# Designing a minibinder for ATP phosphoribosyltransferase

The target is ATP phosphoribosyltransferase from Eubacteriaceae.

Target sequence: MIKIAVAKGRVAKQAIKLFKEFGITFSEFDLNRKLILNSDDGSVQMVLVKPSDTPIYVETGVCDCGIVGKDILLEDNPDVYRLFPLNIGRCKMCVAGFKGTDIRNMKQIVAASKFVNTAKEYFDGLGIKAKIIKINGSVELAPLLNMSDVIVDIVESGVTLKENGLNVLEEIFDIYSVFIVNKASLKMKHSSLKPFIENLQKASDRMV

Starting binder: DEEEEEEAAELIDMLFDIAYFLIKNNDPDDKDMEKDLEELEELVDAVDGGGDAKKEFEEFVKELLKAR

A model of the two together, with the target as the first chain:
């Protein structure tokens, strides 16, 4: 039996559609609020987690594998195999702030972000001295209250930014989900994991 | 025994597949990929008991990186 950690919400809904492509179905999904779901054939157990917690479930081996956003992988850099992208959970990592903010002409910047490491690396790569204030939620408040010059955050539609008078200033990278595998599980469960990995990769390649 | 040899062969085959995925889906200069490829090579050698699989794995990785 394969245990897979999957982020709750949109990613889980999309992942289930992908699993169905090779005959793995979860009839109980959306019928209740269970966090641990067995596939109908009993071959796979899906563990529904917060997106930010996905790496720890896989890295510790509680789950053999997982589906996690690139944003979280780059921020946490867990000790797992990062096998291939899945075309699900797409959005963008962005720098946002008030219209007219020209970050390229700033020698130093204050940025608020949940993604401290990502923000630090981005500004370092531009030669900009950055002070990063870690804020786990409602980061849009920081520029509005003059706590920061900009934010670094994921952006899907940009509606929340626009409603608060903020704009995307720069796009840092595209975000998609990545299939990851625990290094020890690969050795210990290779006979079960190999067909699952092959089928998942093939199903993902067919997705347009 | 024969069952253990089959499991070892399956694991080695899977380690080649993992190397393929790492090379295909990560940047050539990715230091985490380089570390993972080195760890996979050592694992191939350990599972094969010092046979030819390590050399085959090295050539496989070399050809995949060259083709990029």
């Amino acid at each position: 039996m394969i245990k897979i950690a999957v982020a709750k919400g949109r990613v889980a809904k999309q992942a289930i559609k992908l699993f169905k492509e090779f005959g793995i179905t979860f009839s109980e999904f959306d019928l209740n609020r269970k966090l641990i779901l067995n596939s109908d054939d009993g071959s796979v157990q899906m563990v529904l987690v917060k997106p930010s917690d996905t790496p720890i479930y896989v890295e510790t081996g509680v789950c053999d594998c997982g589906i996690v956003g690139k944003d979280i992988l780059l921020e946490d850099n867990p000790d797992v195999y990062r096998l291939f992208p899945l075309n699900i959970g797409r959005c963008k990592m962005c720098v946002a702030g008030f219209k007219g903010t020209d970050i390229r002409n700033m020698k130093q910047i204050v940025a608020a972000s949940k993604f401290v490491n990502t923000a630090k690396e981005y500004f370092d790569g531009l030669g900009i001295k950055a002070k990063i204030i870690k804020i786990n939620g409602s980061v849009e408040l920081a520029p509005l209250l003059n706590m920061s010059d900009v934010i670094v955050d994921i952006v899907e539609s940009g509606v929340t930014l626009k409603e608060n008078g903020l704009n995307v200033l720069e796009e840092i990278f595209d975000i998609y989900s990545v299939f990851i595998v625990n290094k020890a599980s690969l050795k210990m469960k290779h006979s079960s994991l190999k067909p699952f990995i092959e089928n998942l990769q093939k199903a993902s390649d067919r997705m347009v | 025994d024969e069952e253990e040899e089959e499991e070892a062969a399956e694991l080695i085959d899977m380690l080649f597949d993992i190397a393929y995925f790492l090379i295909k889906n990560n940047d050539p200069d990715d230091k985490d990929m380089e570390k993972d490829l080195e760890e996979l090579e050592e694992l191939v050698d350990a599972v094969d008991g010092g046979g030819d699989a390590k050399k085959e794995f090295e050539e496989f990785v070399k050809e995949l990186l060259k083709a990029r």

All structures and binding effects here, however plausible, are computed and have not been measured.

## 1. Is the binder worse after E7V+N26S?

Yes, predicted binding is weaker. In the binder's first helix, V7 loses the glutamate's backbone hydrogen bond to target H190, while loop residue 26 gives up a faint contact with target R82. Either change could be responsible, and the starting design remains the current lead.

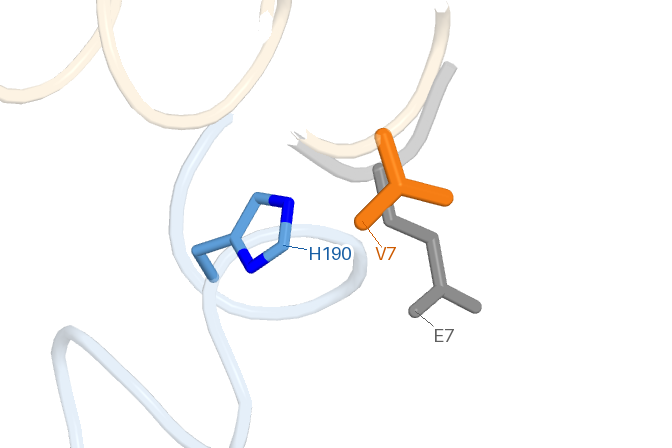
E7V beside target H190, with the old side chain gray, the new one orange and target residues blue. Dashes in these pictures mark polar contacts in a single prediction; the text follows the consensus of the predictions, so the two can differ.

## 2. Does the N25S variant hold onto the target as well as before?

No, it is predicted to hold on less well. Binder N25, in the first helix, hydrogen-bonds to the backbone of target L83 and rests against F84 and P85. The shorter serine only brushes them, which probably explains the loss in this setting.

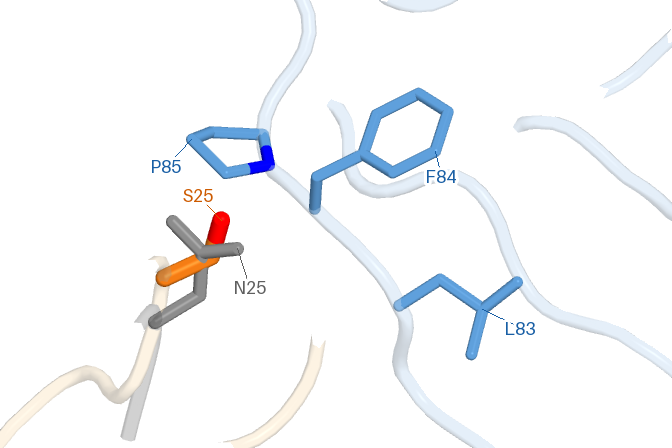
N25S with target L83, F84 and P85.

## 3. Does E7V+I18G enhance affinity over the current lead?

No, predicted affinity is greatly diminished, and the binder cannot be placed reliably. Binder I18 lies against target Y81, L83 and L186. Glycine removes that hydrophobic side chain and tends to destabilize helices. E7V accompanied a milder loss earlier, so I18G is the likelier cause.

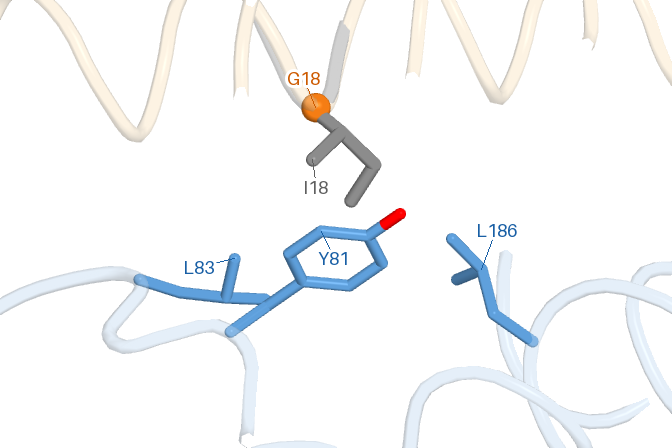
I18G, superimposed on the earlier pose, with target Y81, L83 and L186.

## 4. Does binding survive D32N intact?

Yes, and it is predicted to improve. In the second helix, binder residue 32 trades a salt bridge with target R82 for a hydrogen bond to N77, while binder N26 gains one to the R82 backbone. The neutral amide may fit better because binder D30 already pairs with R82. This variant becomes the current lead.

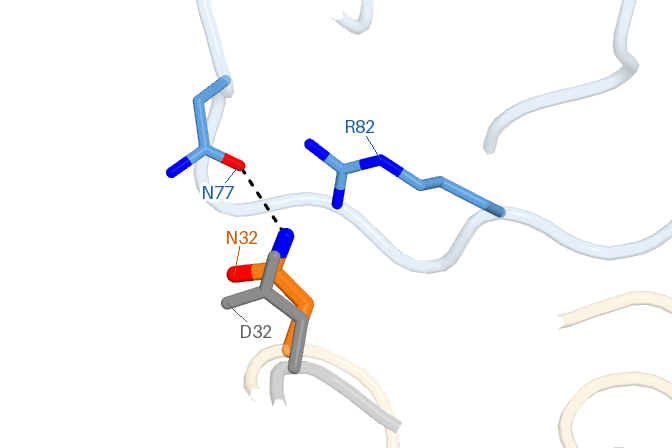
D32N with target N77 and R82.

## 5. Would L22D+L40V make a stronger or weaker binder?

Much weaker, by prediction, with no dependable binding arrangement. Binder L22 grazes target Y81, R82 and L83, and binder L40 leans on Y81. A charge near this hydrophobic patch and a shorter side chain against the ring could each do harm.

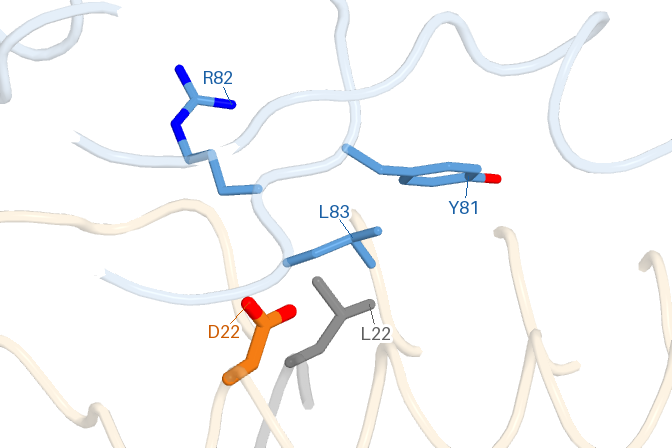
L22D with target Y81, R82 and L83.

## 6. How would binding shift with N26F?

It would probably not shift. The binder loop loses its hydrogen bond to the target R82 backbone, and phenylalanine finds no lasting partner. New contacts from binder D27 and D29 to target K70, and from D27 to Y176, may compensate. The change is not kept.

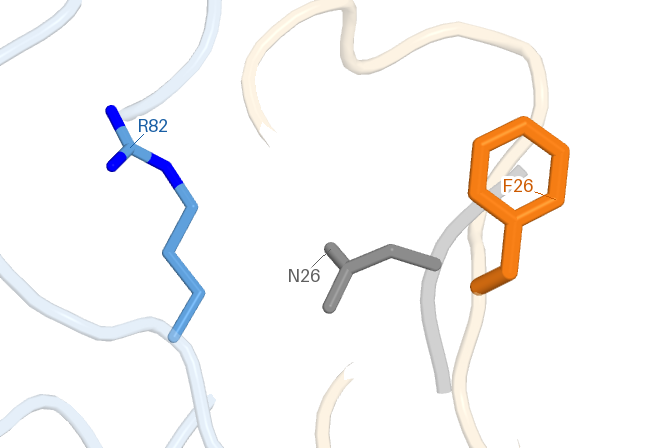
N26F with target R82.

## 7. Is the binder worse after N25S+D52K?

No, it is predicted to bind better, and both changes enter the current lead. Binder S25 keeps contact with target F84 but loses the L83 hydrogen bond, and binder D27 engages target K70 and Y176. Residue 52, in the binder's third helix, stays off the interface.

N25S alone was unfavorable, so D52K or the presence of N32 may make the difference. The contacts do not settle this.

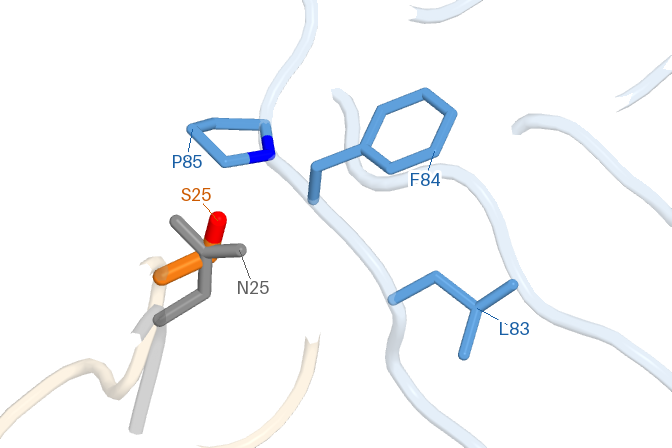
N25S with target L83, F84 and P85.

## 8. Does the M14T+E39W variant hold on as well as before?

No, its predicted hold is far weaker and its placement uncertain. Binder M14 spans target L186, H190, L193 and K194, a reach threonine lacks. Tryptophan at binder position 39 cannot form the glutamate's salt bridge with target K183. Either loss could matter.

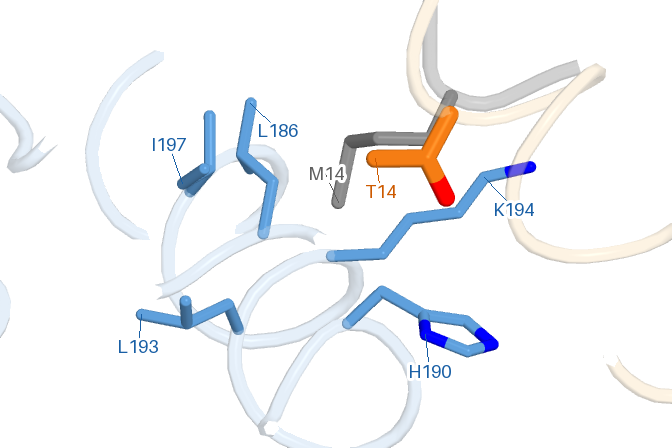
M14T with target L186, H190, L193, K194 and I197.

## 9. Does E10R+D29E enhance affinity over the current lead?

No, predicted affinity is comparable, so neither change is kept. Binder residue 10 only skims target H190 and S191 with either charge. In the loop, E29 preserves the salt bridge to target K70 and the contact with L74, and also reaches F173. Either acid seems to serve here.

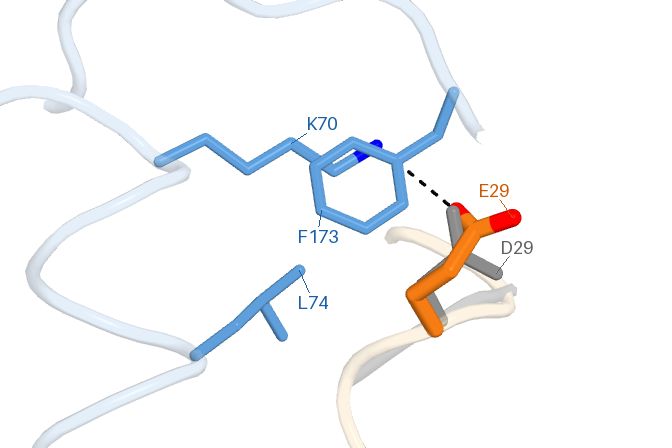
D29E with target K70, L74 and F173.

## 10. Does binding survive D30L+D36Q intact?

No, it is predicted to weaken. Binder residues 30 and 36 lose their salt bridges to target R82 and K183, respectively. L30 meets target L74 and Q36 hydrogen-bonds to the R82 backbone, but these apparently cannot replace the charge pairs.

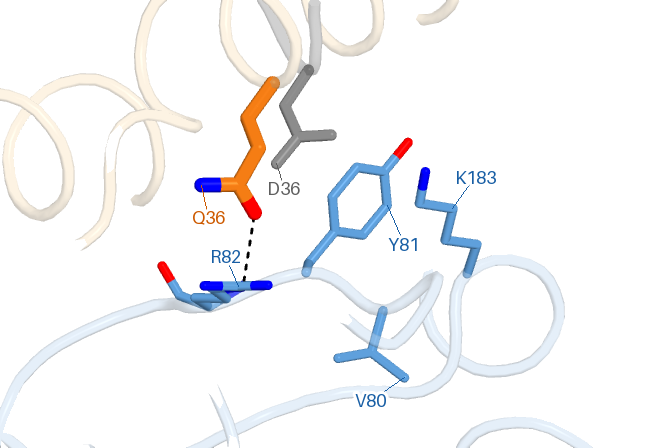
D36Q with target V80, Y81, R82 and K183.

## 11. Would L11Q+L43D make a stronger or weaker binder?

Much weaker, the prediction says. Binder Q11 abandons the leucine's contact with target H190, and binder M14 slips away from L186, L193 and K194. D43, in the second helix, gains a salt bridge to target K187, which seems a poor trade for the lost hydrophobic contact.

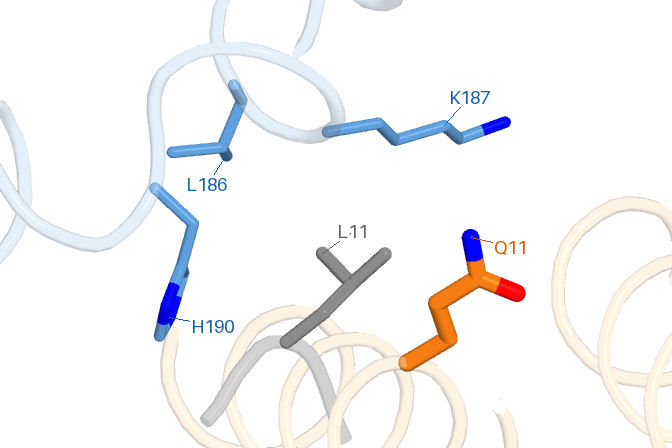
L11Q with target L186, K187 and H190.

## 12. How would binding shift with M14F+F21Y?

It would probably strengthen, and this variant becomes the current lead. Binder F14 keeps methionine's partners and adds target I197, while binder Y21 retains target L83, F84, I197 and Q201. The ring at 14 may fill this largely hydrophobic surface better, though neither change is tried alone.

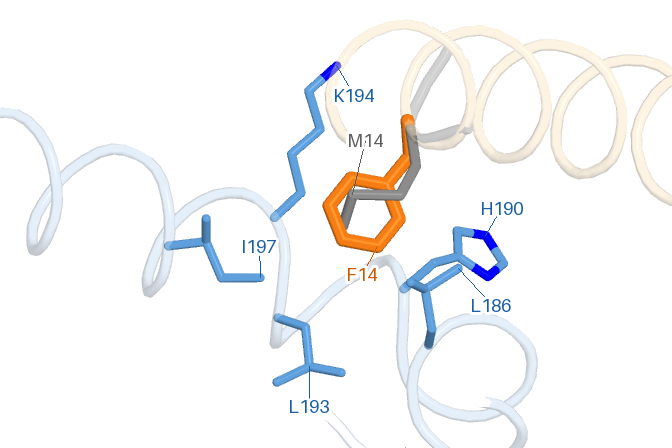
M14F with target L186, H190, L193, K194 and I197.

## 13. Is the binder worse after D13Q?

No, predicted binding is about the same. By now, this first-helix position only grazes target K194, as either aspartate or glutamine, so its charge seems to matter little. The current lead keeps D13.

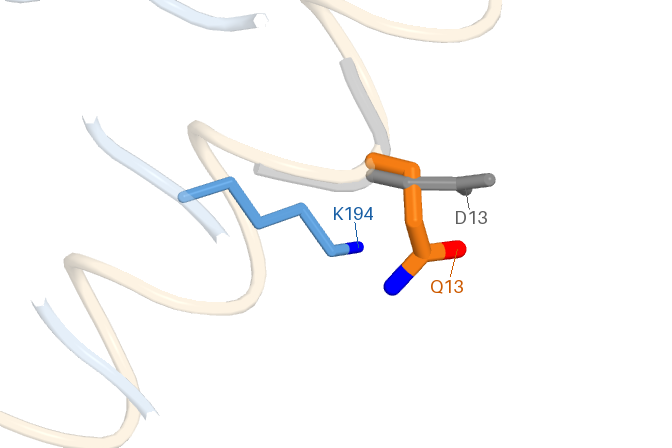
D13Q with target K194.

## 14. Does the N32E+E39D variant hold on as well as before?

No, it is expected to hold on far less well. Binder E32 loses the hydrogen bond to target N77, and the shorter D39 loses the salt bridge to K183. Binder D27 also releases target K70 and Y176. The result fits a preference for neutral asparagine at 32, but reach at 39 may matter too.

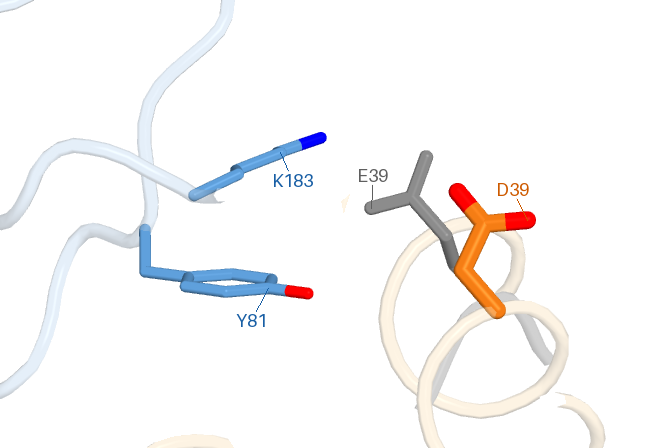
E39D with target Y81 and K183.

## 15. Does S25V+D29Q enhance affinity over the current lead?

No, predicted affinity drops sharply. Binder V25 makes only glancing contact with target R82, L83 and F84. Neutral Q29 loses the salt bridge to target K70, and binder D27 loses its hydrogen bond to Y176. Together, the changes appear to loosen the loop's grip.

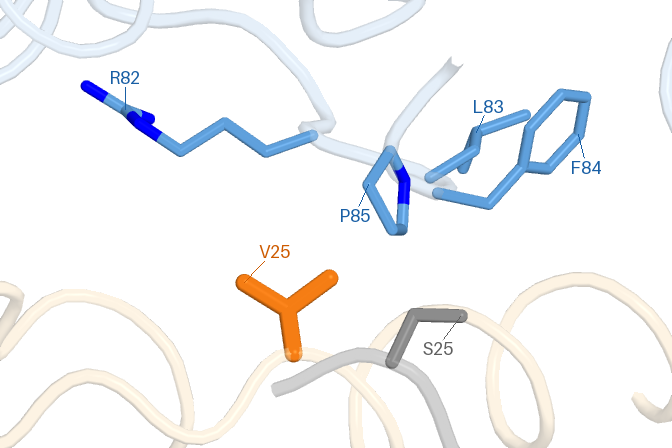
S25V with target R82, L83, F84 and P85.

## 16. Does binding survive L11D+D36I intact?

No, it is predicted to weaken greatly, and no trustworthy complex emerges. Binder L11 lies against target K187 and H190, while binder D36 pairs with K183. The variant puts a charge at a hydrophobic contact and removes one from a salt bridge, so either change could be the cause.

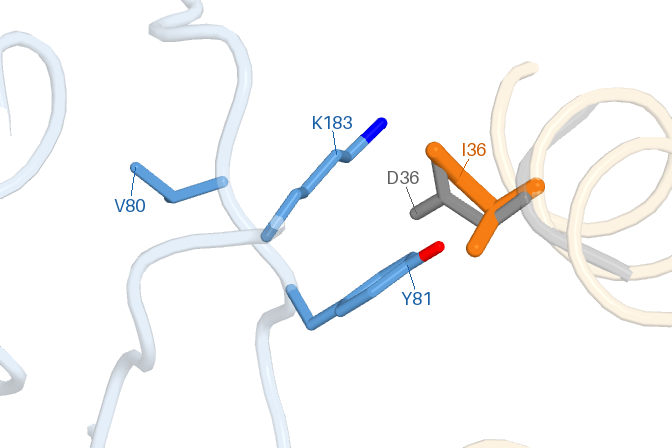
D36I, superimposed on the earlier pose, with target V80, Y81 and K183.

## 17. Would D36Y make a stronger or weaker binder?

Weaker, by prediction. Binder Y36 spreads across target V80, Y81, R82 and K183, hydrogen-bonding to R82 and the V80 backbone, but it forfeits the K183 salt bridge. This single change suggests that charge matters more here than extra contact.

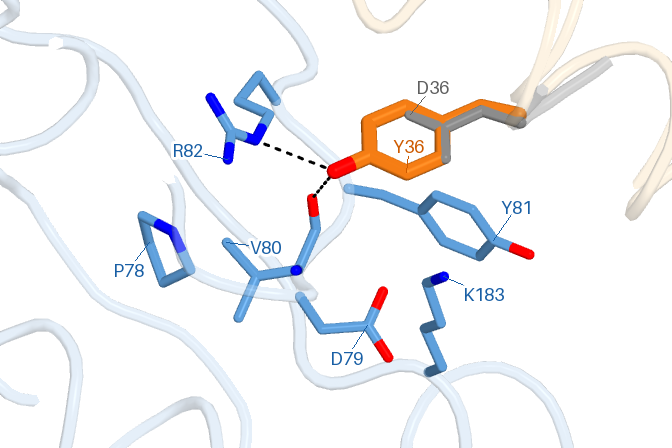
D36Y with target P78, D79, V80, Y81, R82 and K183.

## 18. How would binding shift with F14Y?

It would likely weaken a great deal. Binder Y14 loses contact with target L193, and binder E7 leaves H190. The added hydroxyl probably sits poorly among the hydrophobic side chains, where it would have to shed water without finding a partner.

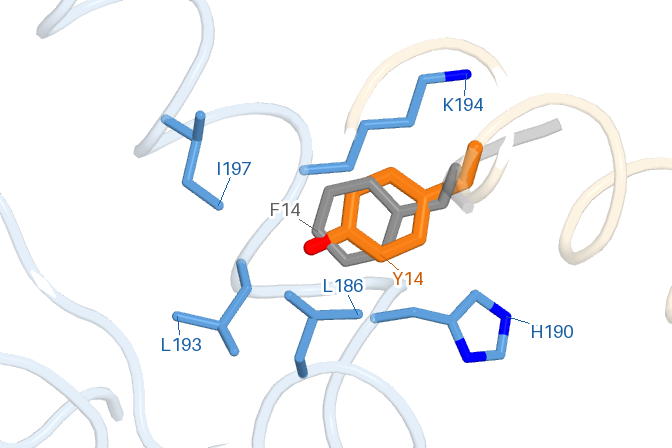
F14Y with target L186, H190, L193, K194 and I197.

## What this target wants from a binder

The best design is variant 12, which carries M14F+F21Y+N25S+D32N+D52K. It is predicted to bind far better than the starting design, with a confidently modelled interface.

Final binder: DEEEEEEAAELIDFLFDIAYYLIKSNDPDDKNMEKDLEELEELVDAVDGGGKAKKEFEEFVKELLKAR

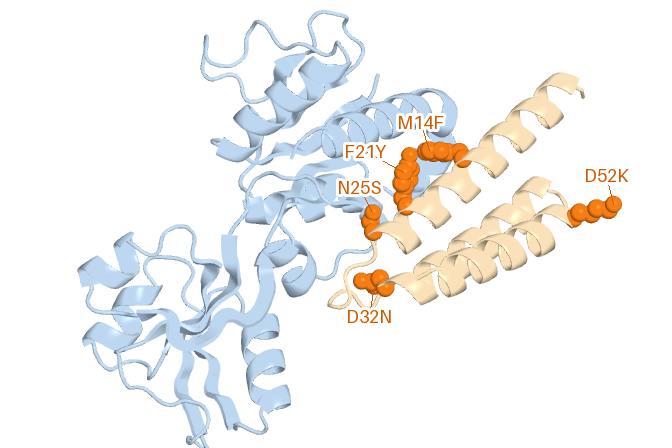
The final complex, with the target pale blue, the binder pale orange and side chains that differ from the start as orange spheres.

The predictions favor a hydrophobic face on the binder's first helix: L11 against target K187 and H190, F14 among L186, L193 and I197, I18 against L83 and L186, and an aromatic ring at 21 beside F84. On the second helix, binder L40 covers target Y81.

Around this face, they favor acids that meet the target's positive charges: binder D27 and an acid at 29 for K70, D30 for R82, and D36 and E39 for K183. Binder position 32 does best with neutral asparagine facing target N77, while the value of serine at 25 depends on context. Binder positions 10, 13 and 26 appear more tolerant.

The clearest things to avoid, by prediction, are tyrosine's hydroxyl at binder position 14 and trading the charge at 36 for bulk. Paired changes also argue, less directly, against shrinking the hydrophobic side chains, making them polar or neutralizing the loop's acids.